# Substitutions in a nanobody against Endonuclease V

Target, Endonuclease V from Dehalococcoides mccartyi: MNVKIKKLHNWDMTPTEAILLQRELAQKVSACGTLSSISLVAGADVWHSRTSGMGRAAVVVLSYPDMNLVEVSRSEGDCHIPYIPGLLSFREMPLLLSAFEGLESMPDFILMDGQGLAHPRRLGIASHLGLFLNKPVIGCAKSRLVGEYAPLADEAGSYSDLYHNSQLVGRVLRTRRGVNPLFISVGHKICLEEACSRVADCCRGYRLPEPLRHAHLAAAQLI

Starting nanobody, numbered sequentially along the chain: EVQLVESGGGLVQPGGSLRLSCAASGFTFDISNMYWVRQAPGKGLEWVSEISYGGSSTKYADSVEGRFTISRDNAKNTLYLQMNSLRPEDTAVYYCAKKGQTYLGGRLRRTSRGQGTLVTVSS

Predicted complex (target, then binder):
């Protein structure tokens, strides 16, 4: 049984139309929910060529909690839309969705390399993806897009809440001692506390949780 | 399951034109980058052209640039190749394709193609 892709909108639009659409779709994002009966987790990433317009999305499915590789799906194509801060999902989503459509496994939740609610219009790529898949998605970004947070201790497990315009939008988590933290935010169908707990469960001594570490390697074609 | 059905091939004189069509089903067409490839008699597959999911980006092999135009109609799930100024060396079976890679419990790599449509350019 393949992952189903909802038909939410077409991809032919201007940046102004994309921003209006983000405001509409953000109203549909759920920051509620906990997970039960978890056996499979997916990680997703998109690689971009430095010299051409080519992109490659990779989705990896790992067993949970053992983190053993179950499936890899990739999608490649020309990715001509330039990067615009806050509009990342319009650049990357068609390749990502094509890779998800290629899965035979059904992940119970998804880690996405990018923001969820920690976004100017509360619709980062993790939230956008969650709506298309109608599945729990967690944003795990390597850098901050919006918001402020208190300094973190150096130890693994240290964290600070991330606030933007007085709203709790995520959590900054030190996953490995002495290494830059991750910016965790809800994508869809999961509460923040559960999202952070599940990210921590997926960590095995690296900055990135295992599903995202594998997705990065798969997008770079190293696995 | 992915289905790709090419049509529009035939016999044409040098300098002539043909329009190929590819009807697609079994996958989400409007998020998929699509490709034309060809295989001349006794030769390997040659990449001909590609088009992004929205149709805004197109690329061509040097051998066909300026003569061939790839296009798509996402409402009809159809890919096209307009071939003008045809030459004898364009003689080939033409395939539309959807690239993808799947690895499940082992190694399985798939590019989906149809059965092809024959184009013959001859006096």
């Amino acid at each position: 049984m393949n992952v189903k892709i909802k038909k939410l909108h077409n991809w032919d639009m201007t940046p102004t139309e994309a921003i209006l659409l983000q405001r509409e779709l953000a109203q549909k994002v759920s920051a509620c929910g906990t997970l039960s009966s978890i056996s499979l987790v997916a990680g997703a990433d998109v690689w971009h060529s430095r010299t051409s317009g080519m992109g490659r999305a990779a989705v990896v499915v790992l067993s949970y909690p053992d983190m053993n590789l179950v499936e890899v799906s990739r999608s490649e194509g020309d990715c001509h839309i330039p990067y615009i801060p806050g509009l990342l999902s319009f650049r990357e989503m068609p390749l990502l969705l094509s890779a998800f459509e290629g899965l035979e496994s059904m992940p119970d939740f998804i880690l996405m390399d990018g923001q969820g609610l920690a976004h100017p219009r509360r619709l980062g790529i993790a939230s956008h993806l969650g709506l298309f898949l109608n599945k729990p998605v967690i944003g795990c970004a390597k850098s901050r897009l919006v918001g402020e947070y208190a300094p973190l201790a150096d130890e693994a497990g240290s964290y600070s809440d991330l606030y933007h315009n007085s709203q709790l939008v995520g959590r900054v988590l030190r996953t490995r001692r002495g290494v830059n933290p991750l910016f965790i935010s809800v994508g869809h169908k999961i509460c923040l506390e559960e999202a952070c707990s599940r990210v921590a469960d997926c960590c095995r001594g690296y900055r990135l949780p295992e599903p995202l570490r594998h997705a990065h390697l798969a997008a770079a074609q190293l696995i | 399951e992915v289905q790709l059905v090419e049509s529009g091939g035939g016999l044409v004189q040098p300098g002539g034109s043909l329009r190929l069509s590819c009807a697609a089903s079994g996958f989400t067409f409007d998020i998929s980058n699509m490709y034309w490839v060809r295989q001349a008699p006794g030769k390997g597959l040659e990449w001909v052209s590609e088009i992004s999911y929205g149709g805004s980006s197109t690329k061509y092999a040097d051998s066909v640039e300026g003569r061939f135009t790839i296009s798509r109609d996402n409402a009809k799930n159809t890919l096209y190749l307009q071939m003008n100024s045809l030459r004898p060396e364009d003689t080939a079976v033409y395939y539309c394709a959807k690239k993808g890679q799947t690895y499940l419990g082992g190694r399985l790599r798939r590019t989906s193609r149809g059965q092809g449509t024959l184009v013959t350019v001859s006096s």

Every binding outcome here is computed from a predicted structure, and nothing is measured.

## Trial 1: p.Glu50Lys

Nanobody Glu50, in CDR2, sits near the like-charged target Asp78. With lysine there, predicted affinity rises, and the variant becomes the parent. Lys50 forms a salt bridge with Asp78, so turning repulsion into attraction is the likely benefit. Nanobody Arg109 also pairs with target Glu104.

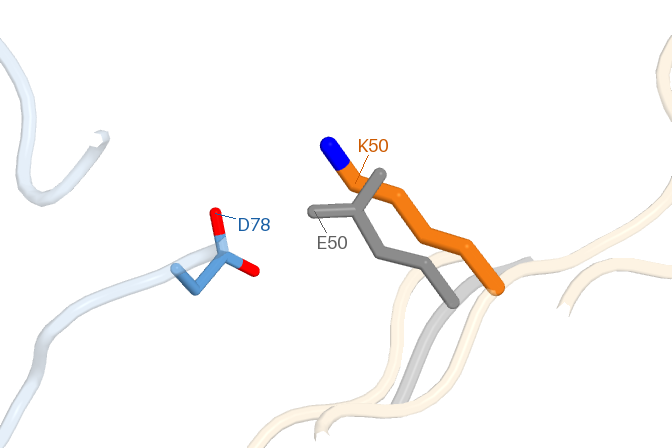
The p.Glu50Lys substitution, with the old side chain gray, the new one orange and target Asp78 blue. Only one of the repeated predictions is pictured each time, with dashes for its possible hydrogen bonds; the discussion ignores those that don't recur across predictions.

## Trial 2: p.Thr28Arg

Thr28 in CDR1 hydrogen-bonds to target Glu101 through both backbone and side chain. Predicted affinity falls sharply, so the parent stays. The complex cannot be modelled reliably, but arginine may be too long for this site despite its complementary charge.

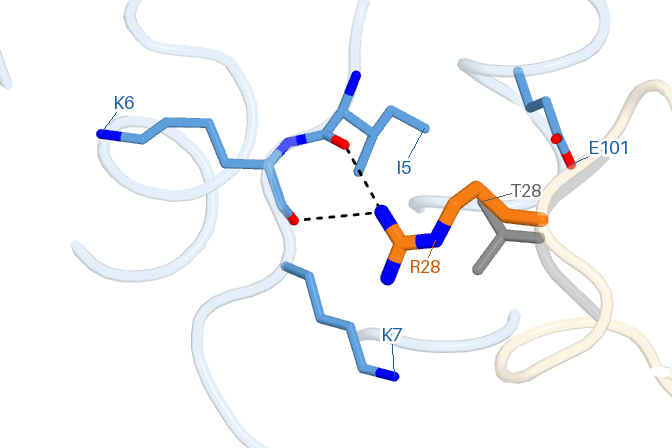
The p.Thr28Arg substitution with target Ile5, Lys6, Lys7 and Glu101.

## Trial 3: p.Gln101Glu + p.Tyr103Glu + p.Leu104Arg + p.Gly105Arg

In CDR3, Gln101 and Tyr103 pair backbone to backbone with target strand residues Arg74 and Val72. Leu104 rests against target Val70, Glu71 and Glu104, while Gly105 grazes Val70.

Predicted affinity rises, and all four substitutions carry forward. The backbone pairing persists, nanobody Glu101 forms a salt bridge with Arg74, and Arg104 hydrogen-bonds to target Ser105. Better polar matching may explain the gain, though no single substitution can be credited.

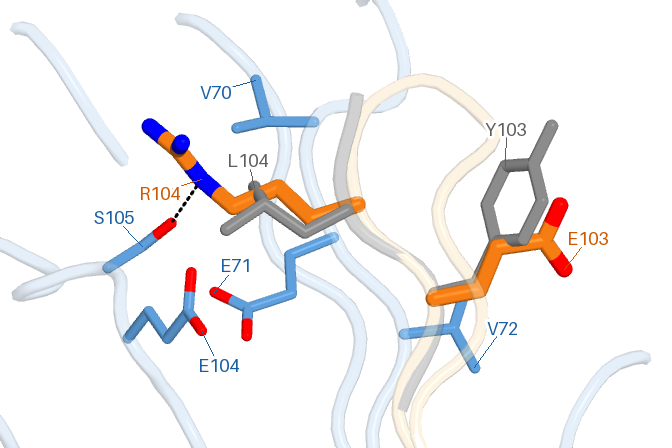
The p.Leu104Arg and p.Tyr103Glu substitutions with target Val70, Glu71, Val72, Glu104 and Ser105.

## Trial 4: p.Asp30Ser + p.Ile31Val + p.Asn33Ser + p.Lys50Glu

Nanobody Asp30 and Lys50 form salt bridges with target Lys7 and Asp78. Ile31 lies against target helix residues Pro94, Leu97 and Ser98, and Asn33 against target Gly77.

The combination is dropped because predicted affinity falls. Both bridges vanish and the shorter Val31 misses Leu97. These losses probably outweigh new contacts, including a hydrogen bond from Ser33 to the Asp78 backbone.

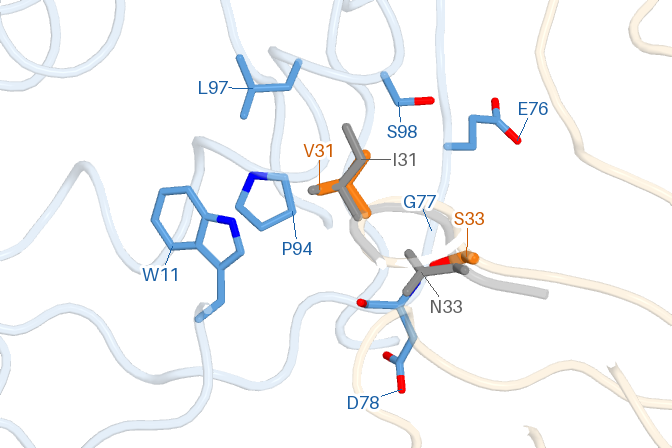
The p.Ile31Val and p.Asn33Ser substitutions with target Trp11, Gly77, Asp78, Pro94, Leu97 and Ser98.

## Trial 5: p.Ser56His

Ser56 in CDR2 hydrogen-bonds to target His80. Histidine leaves predicted affinity about level and is not kept. It contacts and hydrogen-bonds to target Asp12 instead, while nanobody Lys59 takes over at His80, apparently an even trade.

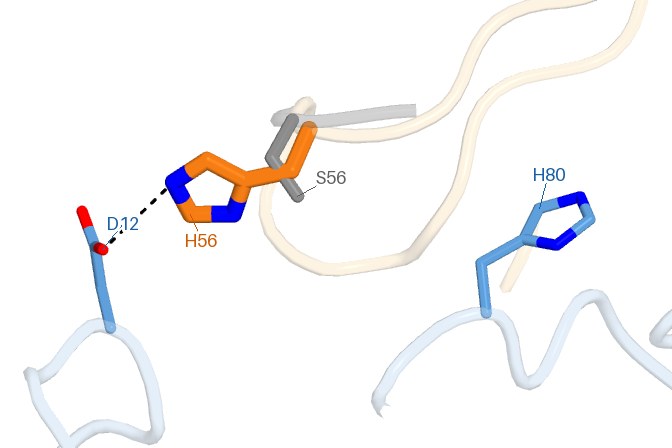
The p.Ser56His substitution with target Asp12 and His80.

## Trial 6: p.Thr28His

Histidine replaces nanobody Thr28, the hydrogen-bonding partner of target Glu101. Predicted affinity falls, and threonine stays. His28 keeps those bonds, but nanobody Ile31 loses target Ser98 and Arg104 loses target Ser105. Other contacts form, so the cause is unclear, although both replacements at position 28 suggest that bulk is unwelcome.

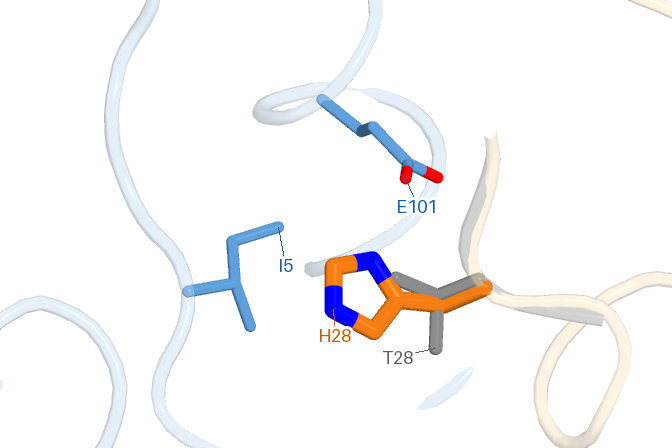
The p.Thr28His substitution with target Ile5 and Glu101.

## Trial 7: p.Asn33His + p.Lys50Glu + p.Glu103Val

Nanobody Asn33 touches target Gly77, Lys50 pairs with target Asp78, and Glu103 bonds to the backbone of target Val72. Predicted affinity hardly moves, leaving the parent in place. His33 reaches target Leu95 and hydrogen-bonds to the Asp78 backbone, perhaps offsetting the renewed repulsion at position 50. Val103 keeps the backbone bond, which needs no particular side chain.

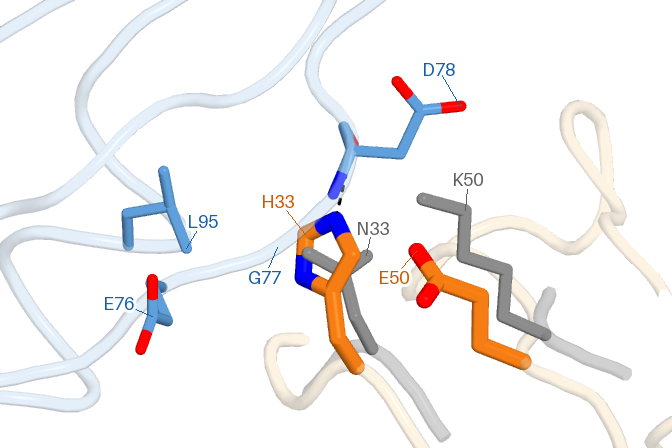
The p.Asn33His and p.Lys50Glu substitutions with target Glu76, Gly77, Asp78 and Leu95.

## Trial 8: p.Glu101Trp

Nanobody Glu101 holds target Arg74 by a backbone hydrogen bond and a salt bridge. With tryptophan, predicted affinity is much the same, and the parent stands. Trp101 retains the backbone bond and lies against target Arg74, Glu76 and Gln221, so broader packing may make up for the lost charge pair.

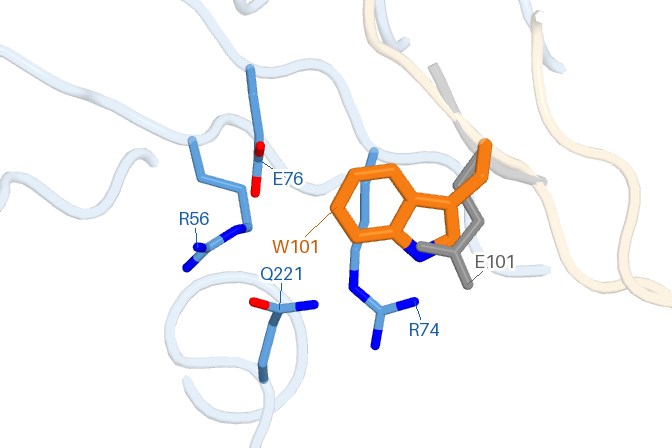
The p.Glu101Trp substitution with target Arg56, Arg74, Glu76 and Gln221.

## Trial 9: p.Asp30Gln + p.Ser56Glu + p.Thr102Ile

Nanobody Asp30 pairs with target Lys7, Ser56 bonds to target His80, and Thr102 nestles against target Ser73 and Gly102. Predicted affinity falls steeply, and the set is discarded. No dependable structure emerges to explain why. Crowding by Ile102 is possible, but cannot be separated from the other changes.

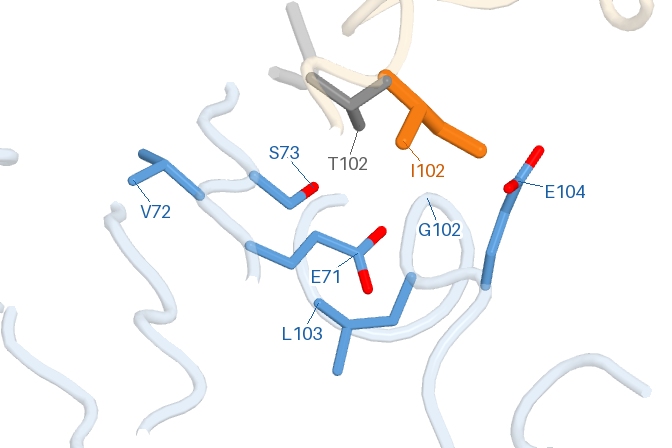
The p.Thr102Ile substitution with target Glu71, Val72, Ser73, Gly102, Leu103 and Glu104.

## Trial 10: p.Asn33Ser + p.Glu103Val + p.Arg107Ile

Nanobody Asn33 meets target Gly77, Glu103 pairs with the backbone of target Val72, and Arg107 forms a salt bridge with target Glu104. Predicted affinity holds roughly steady, so the parent remains. Ile107 makes no lasting contact, but new hydrogen bonds from nanobody Ser33 and Ser52 to target Asp78 may compensate.

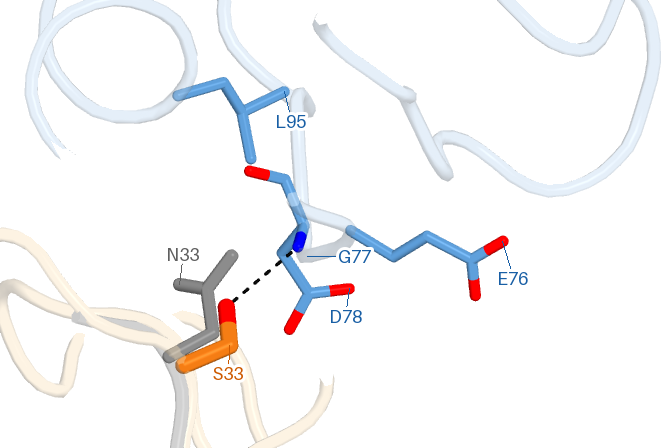
The p.Asn33Ser substitution with target Glu76, Gly77, Asp78 and Leu95.

## Trial 11: p.Lys50Arg + p.Ser57Glu + p.Gly100Trp

Nanobody Lys50 pairs with target Asp78, Ser57 leans on target His80, and Gly100 only brushes target Arg74. Predicted affinity rises slightly, making this the parent. Arg50 keeps the salt bridge, Glu57 rests against both Asp78 and His80, and Trp100 reaches target Gly102. Added packing may help, though this trial alone cannot say where.

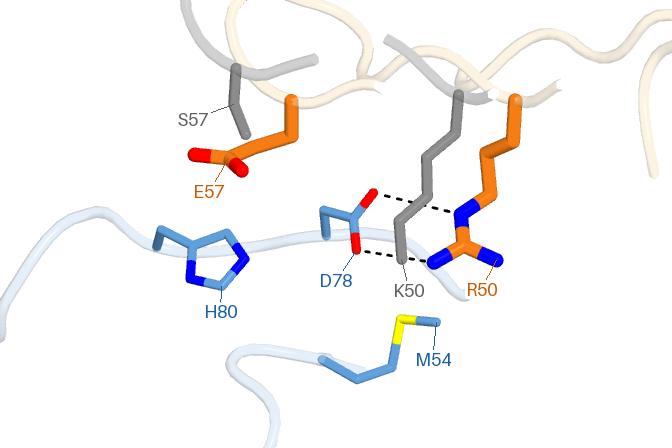
The p.Ser57Glu and p.Lys50Arg substitutions with target Met54, Asp78 and His80.

## Trial 12: p.Glu57Ser

Nanobody Glu57, lying against target Asp78 and His80, reverts to serine. Predicted affinity falls, so glutamate is retained. Ser57 hydrogen-bonds to Asp78, but the salt bridges of nanobody Arg50 and Asp30 disappear. Despite its charge, Glu57 may help hold Arg50 in position beside Asp78.

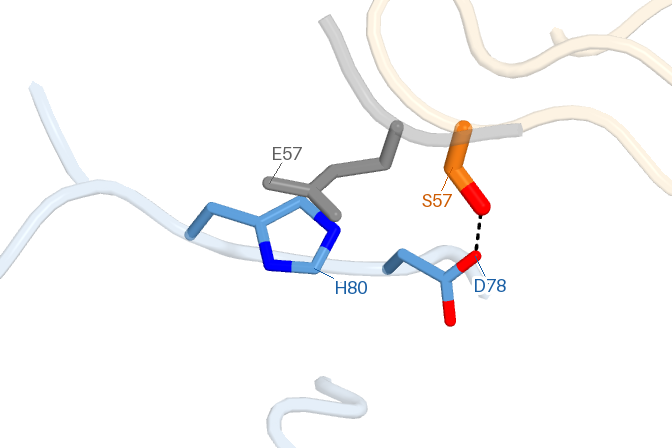
The p.Glu57Ser substitution with target Asp78 and His80.

## Trial 13: p.Trp100Gly

Nanobody Trp100, which covers target Gly102, reverts to glycine. There is little change in predicted affinity, and the parent keeps tryptophan. Gly100 loses that packing and only skims target Arg74. The two reversions suggest that Glu57 matters more to the parent than Trp100 does.

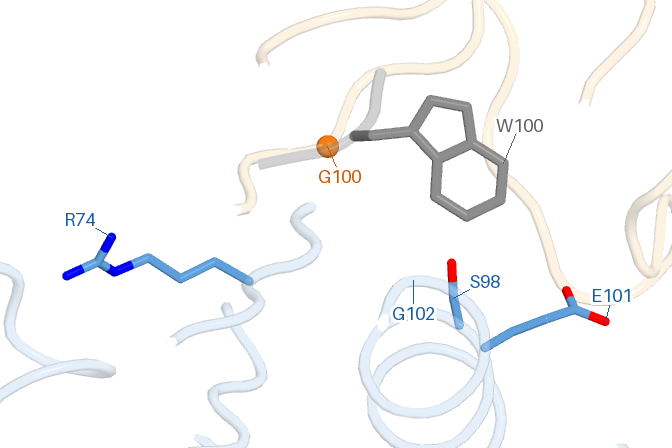
The p.Trp100Gly substitution with target Arg74, Ser98, Glu101 and Gly102.

## Trial 14: p.Arg50Glu + p.Ser52Asn + p.Glu57Ser + p.Trp100Gly

Nanobody Arg50, Glu57 and, marginally, Ser52 meet target Asp78, while Trp100 touches target Gly102. Here predicted affinity falls, and nothing carries forward. Glu50 and Ser57 hydrogen-bond to Asp78, Asn52 bonds to target His80, and nanobody Lys59 takes over the salt bridge. This network seems a poorer fit than Arg50 with Glu57, although the effects are not isolated.

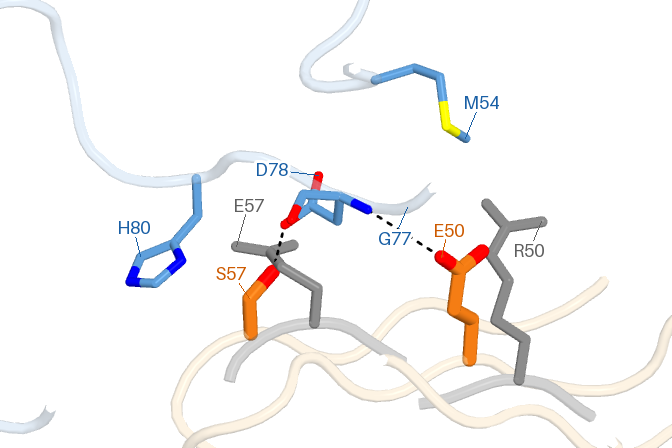
The p.Glu57Ser and p.Arg50Glu substitutions with target Met54, Gly77, Asp78 and His80.

## Trial 15: p.Asp30Ser + p.Ile31Val + p.Glu57Ser + p.Arg107Glu

Nanobody Asp30 and Arg107 pair with target Lys7 and Glu104. Ile31 sits on the target helix around Leu97, and Glu57 against target Asp78 and His80. Predicted affinity falls far below that of the parent, which stays. Without a trustworthy model, the new contacts are unknown. Removing two charge pairs while shortening two packing side chains may be too much at once.

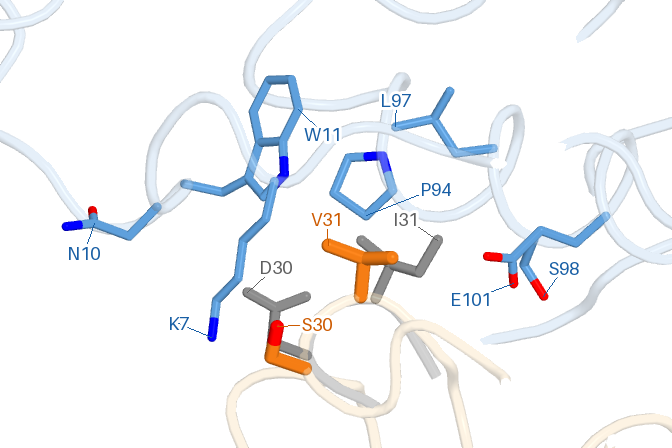
The p.Ile31Val and p.Asp30Ser substitutions with target Lys7, Asn10, Trp11, Pro94, Leu97, Ser98 and Glu101.

## Trial 16: p.Tyr53Trp

Tyr53 in CDR2 rests on target Pro94. Predicted affinity is essentially unchanged, and tyrosine stays. The larger ring also reaches target Trp11 and Ile81, but nanobody Asp30 loses its bridge to target Lys7, possibly cancelling any benefit.

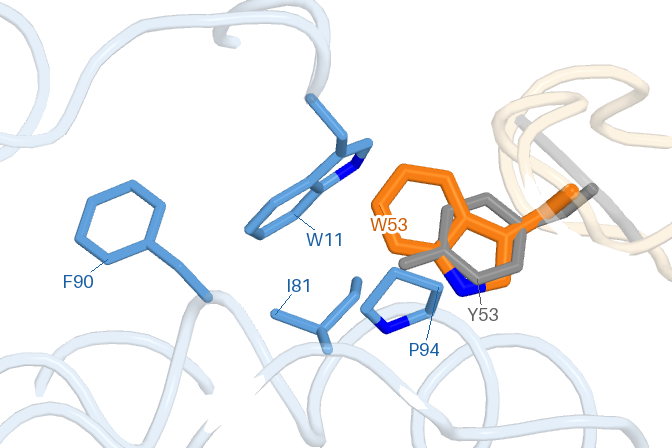
The p.Tyr53Trp substitution with target Trp11, Ile81, Phe90 and Pro94.

## Trial 17: p.Ser32Tyr

Ser32 in CDR1 makes only glancing contact with target Ser98. With tyrosine, predicted affinity falls, and the parent is kept. Tyr32 presses on target Ser98 and hydrogen-bonds to target Glu101, but the nanobody shifts. Its Lys98 loses a hydrogen bond to Ser98, and its own Glu101 loses the backbone bond to target Arg74. The ring probably gains local contacts by displacing CDR3.

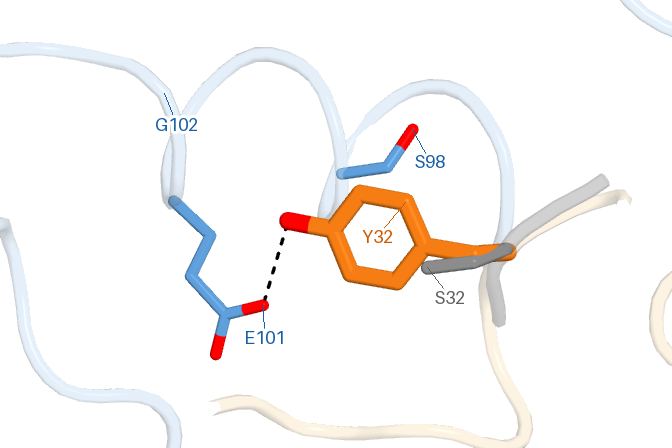
The p.Ser32Tyr substitution with target Ser98, Glu101 and Gly102.

## The resulting design

The best design is the parent from trial 11: EVQLVESGGGLVQPGGSLRLSCAASGFTFDISNMYWVRQAPGKGLEWVSRISYGGSETKYADSVEGRFTISRDNAKNTLYLQMNSLRPEDTAVYYCAKKWETERRGRLRRTSRGQGTLVTVSS

Relative to the start, it carries p.Glu50Arg + p.Ser57Glu + p.Gly100Trp + p.Gln101Glu + p.Tyr103Glu + p.Leu104Arg + p.Gly105Arg. Its predicted affinity is far higher, though confidence in the modelled interface is moderate.

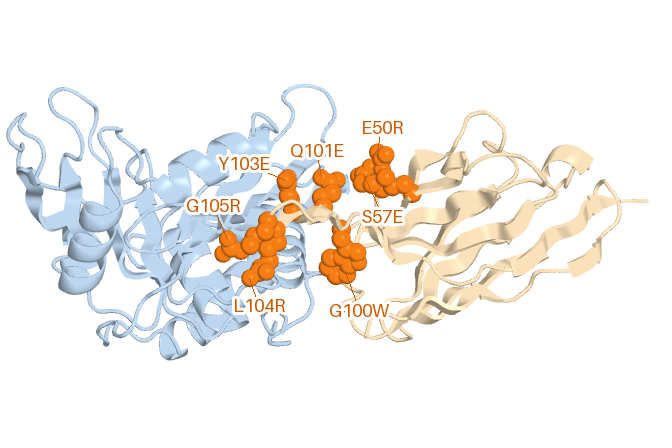
The final complex, with the target pale blue, the nanobody pale orange and side chains that differ from the start as orange spheres.

## What this target wants from a binder

At target Asp78 and His80, the predictions favor lysine or arginine at nanobody position 50, with glutamate at 57 accompanying the arginine. Along the target helix, the favored designs keep a small hydrogen-bonding Thr28, a hydrophobic Ile31, a compact Ser32 and either tyrosine or tryptophan at 53.

CDR3 pairs with the target strand at Val72 and Arg74 through its backbone, so nanobody positions 101 and 103 tolerate varied side chains. The best design also sets Thr102 against target Ser73, and Arg104 and Arg107 beside target Glu104. The salt bridges of nanobody Asp30 and Arg107 can be lost without predicted cost in some settings, as can the Trp100 ring.

The predictions argue against bulk at nanobody positions 28 and 32, an uncompensated acid at 50, and removing several charge pairs and packing contacts together.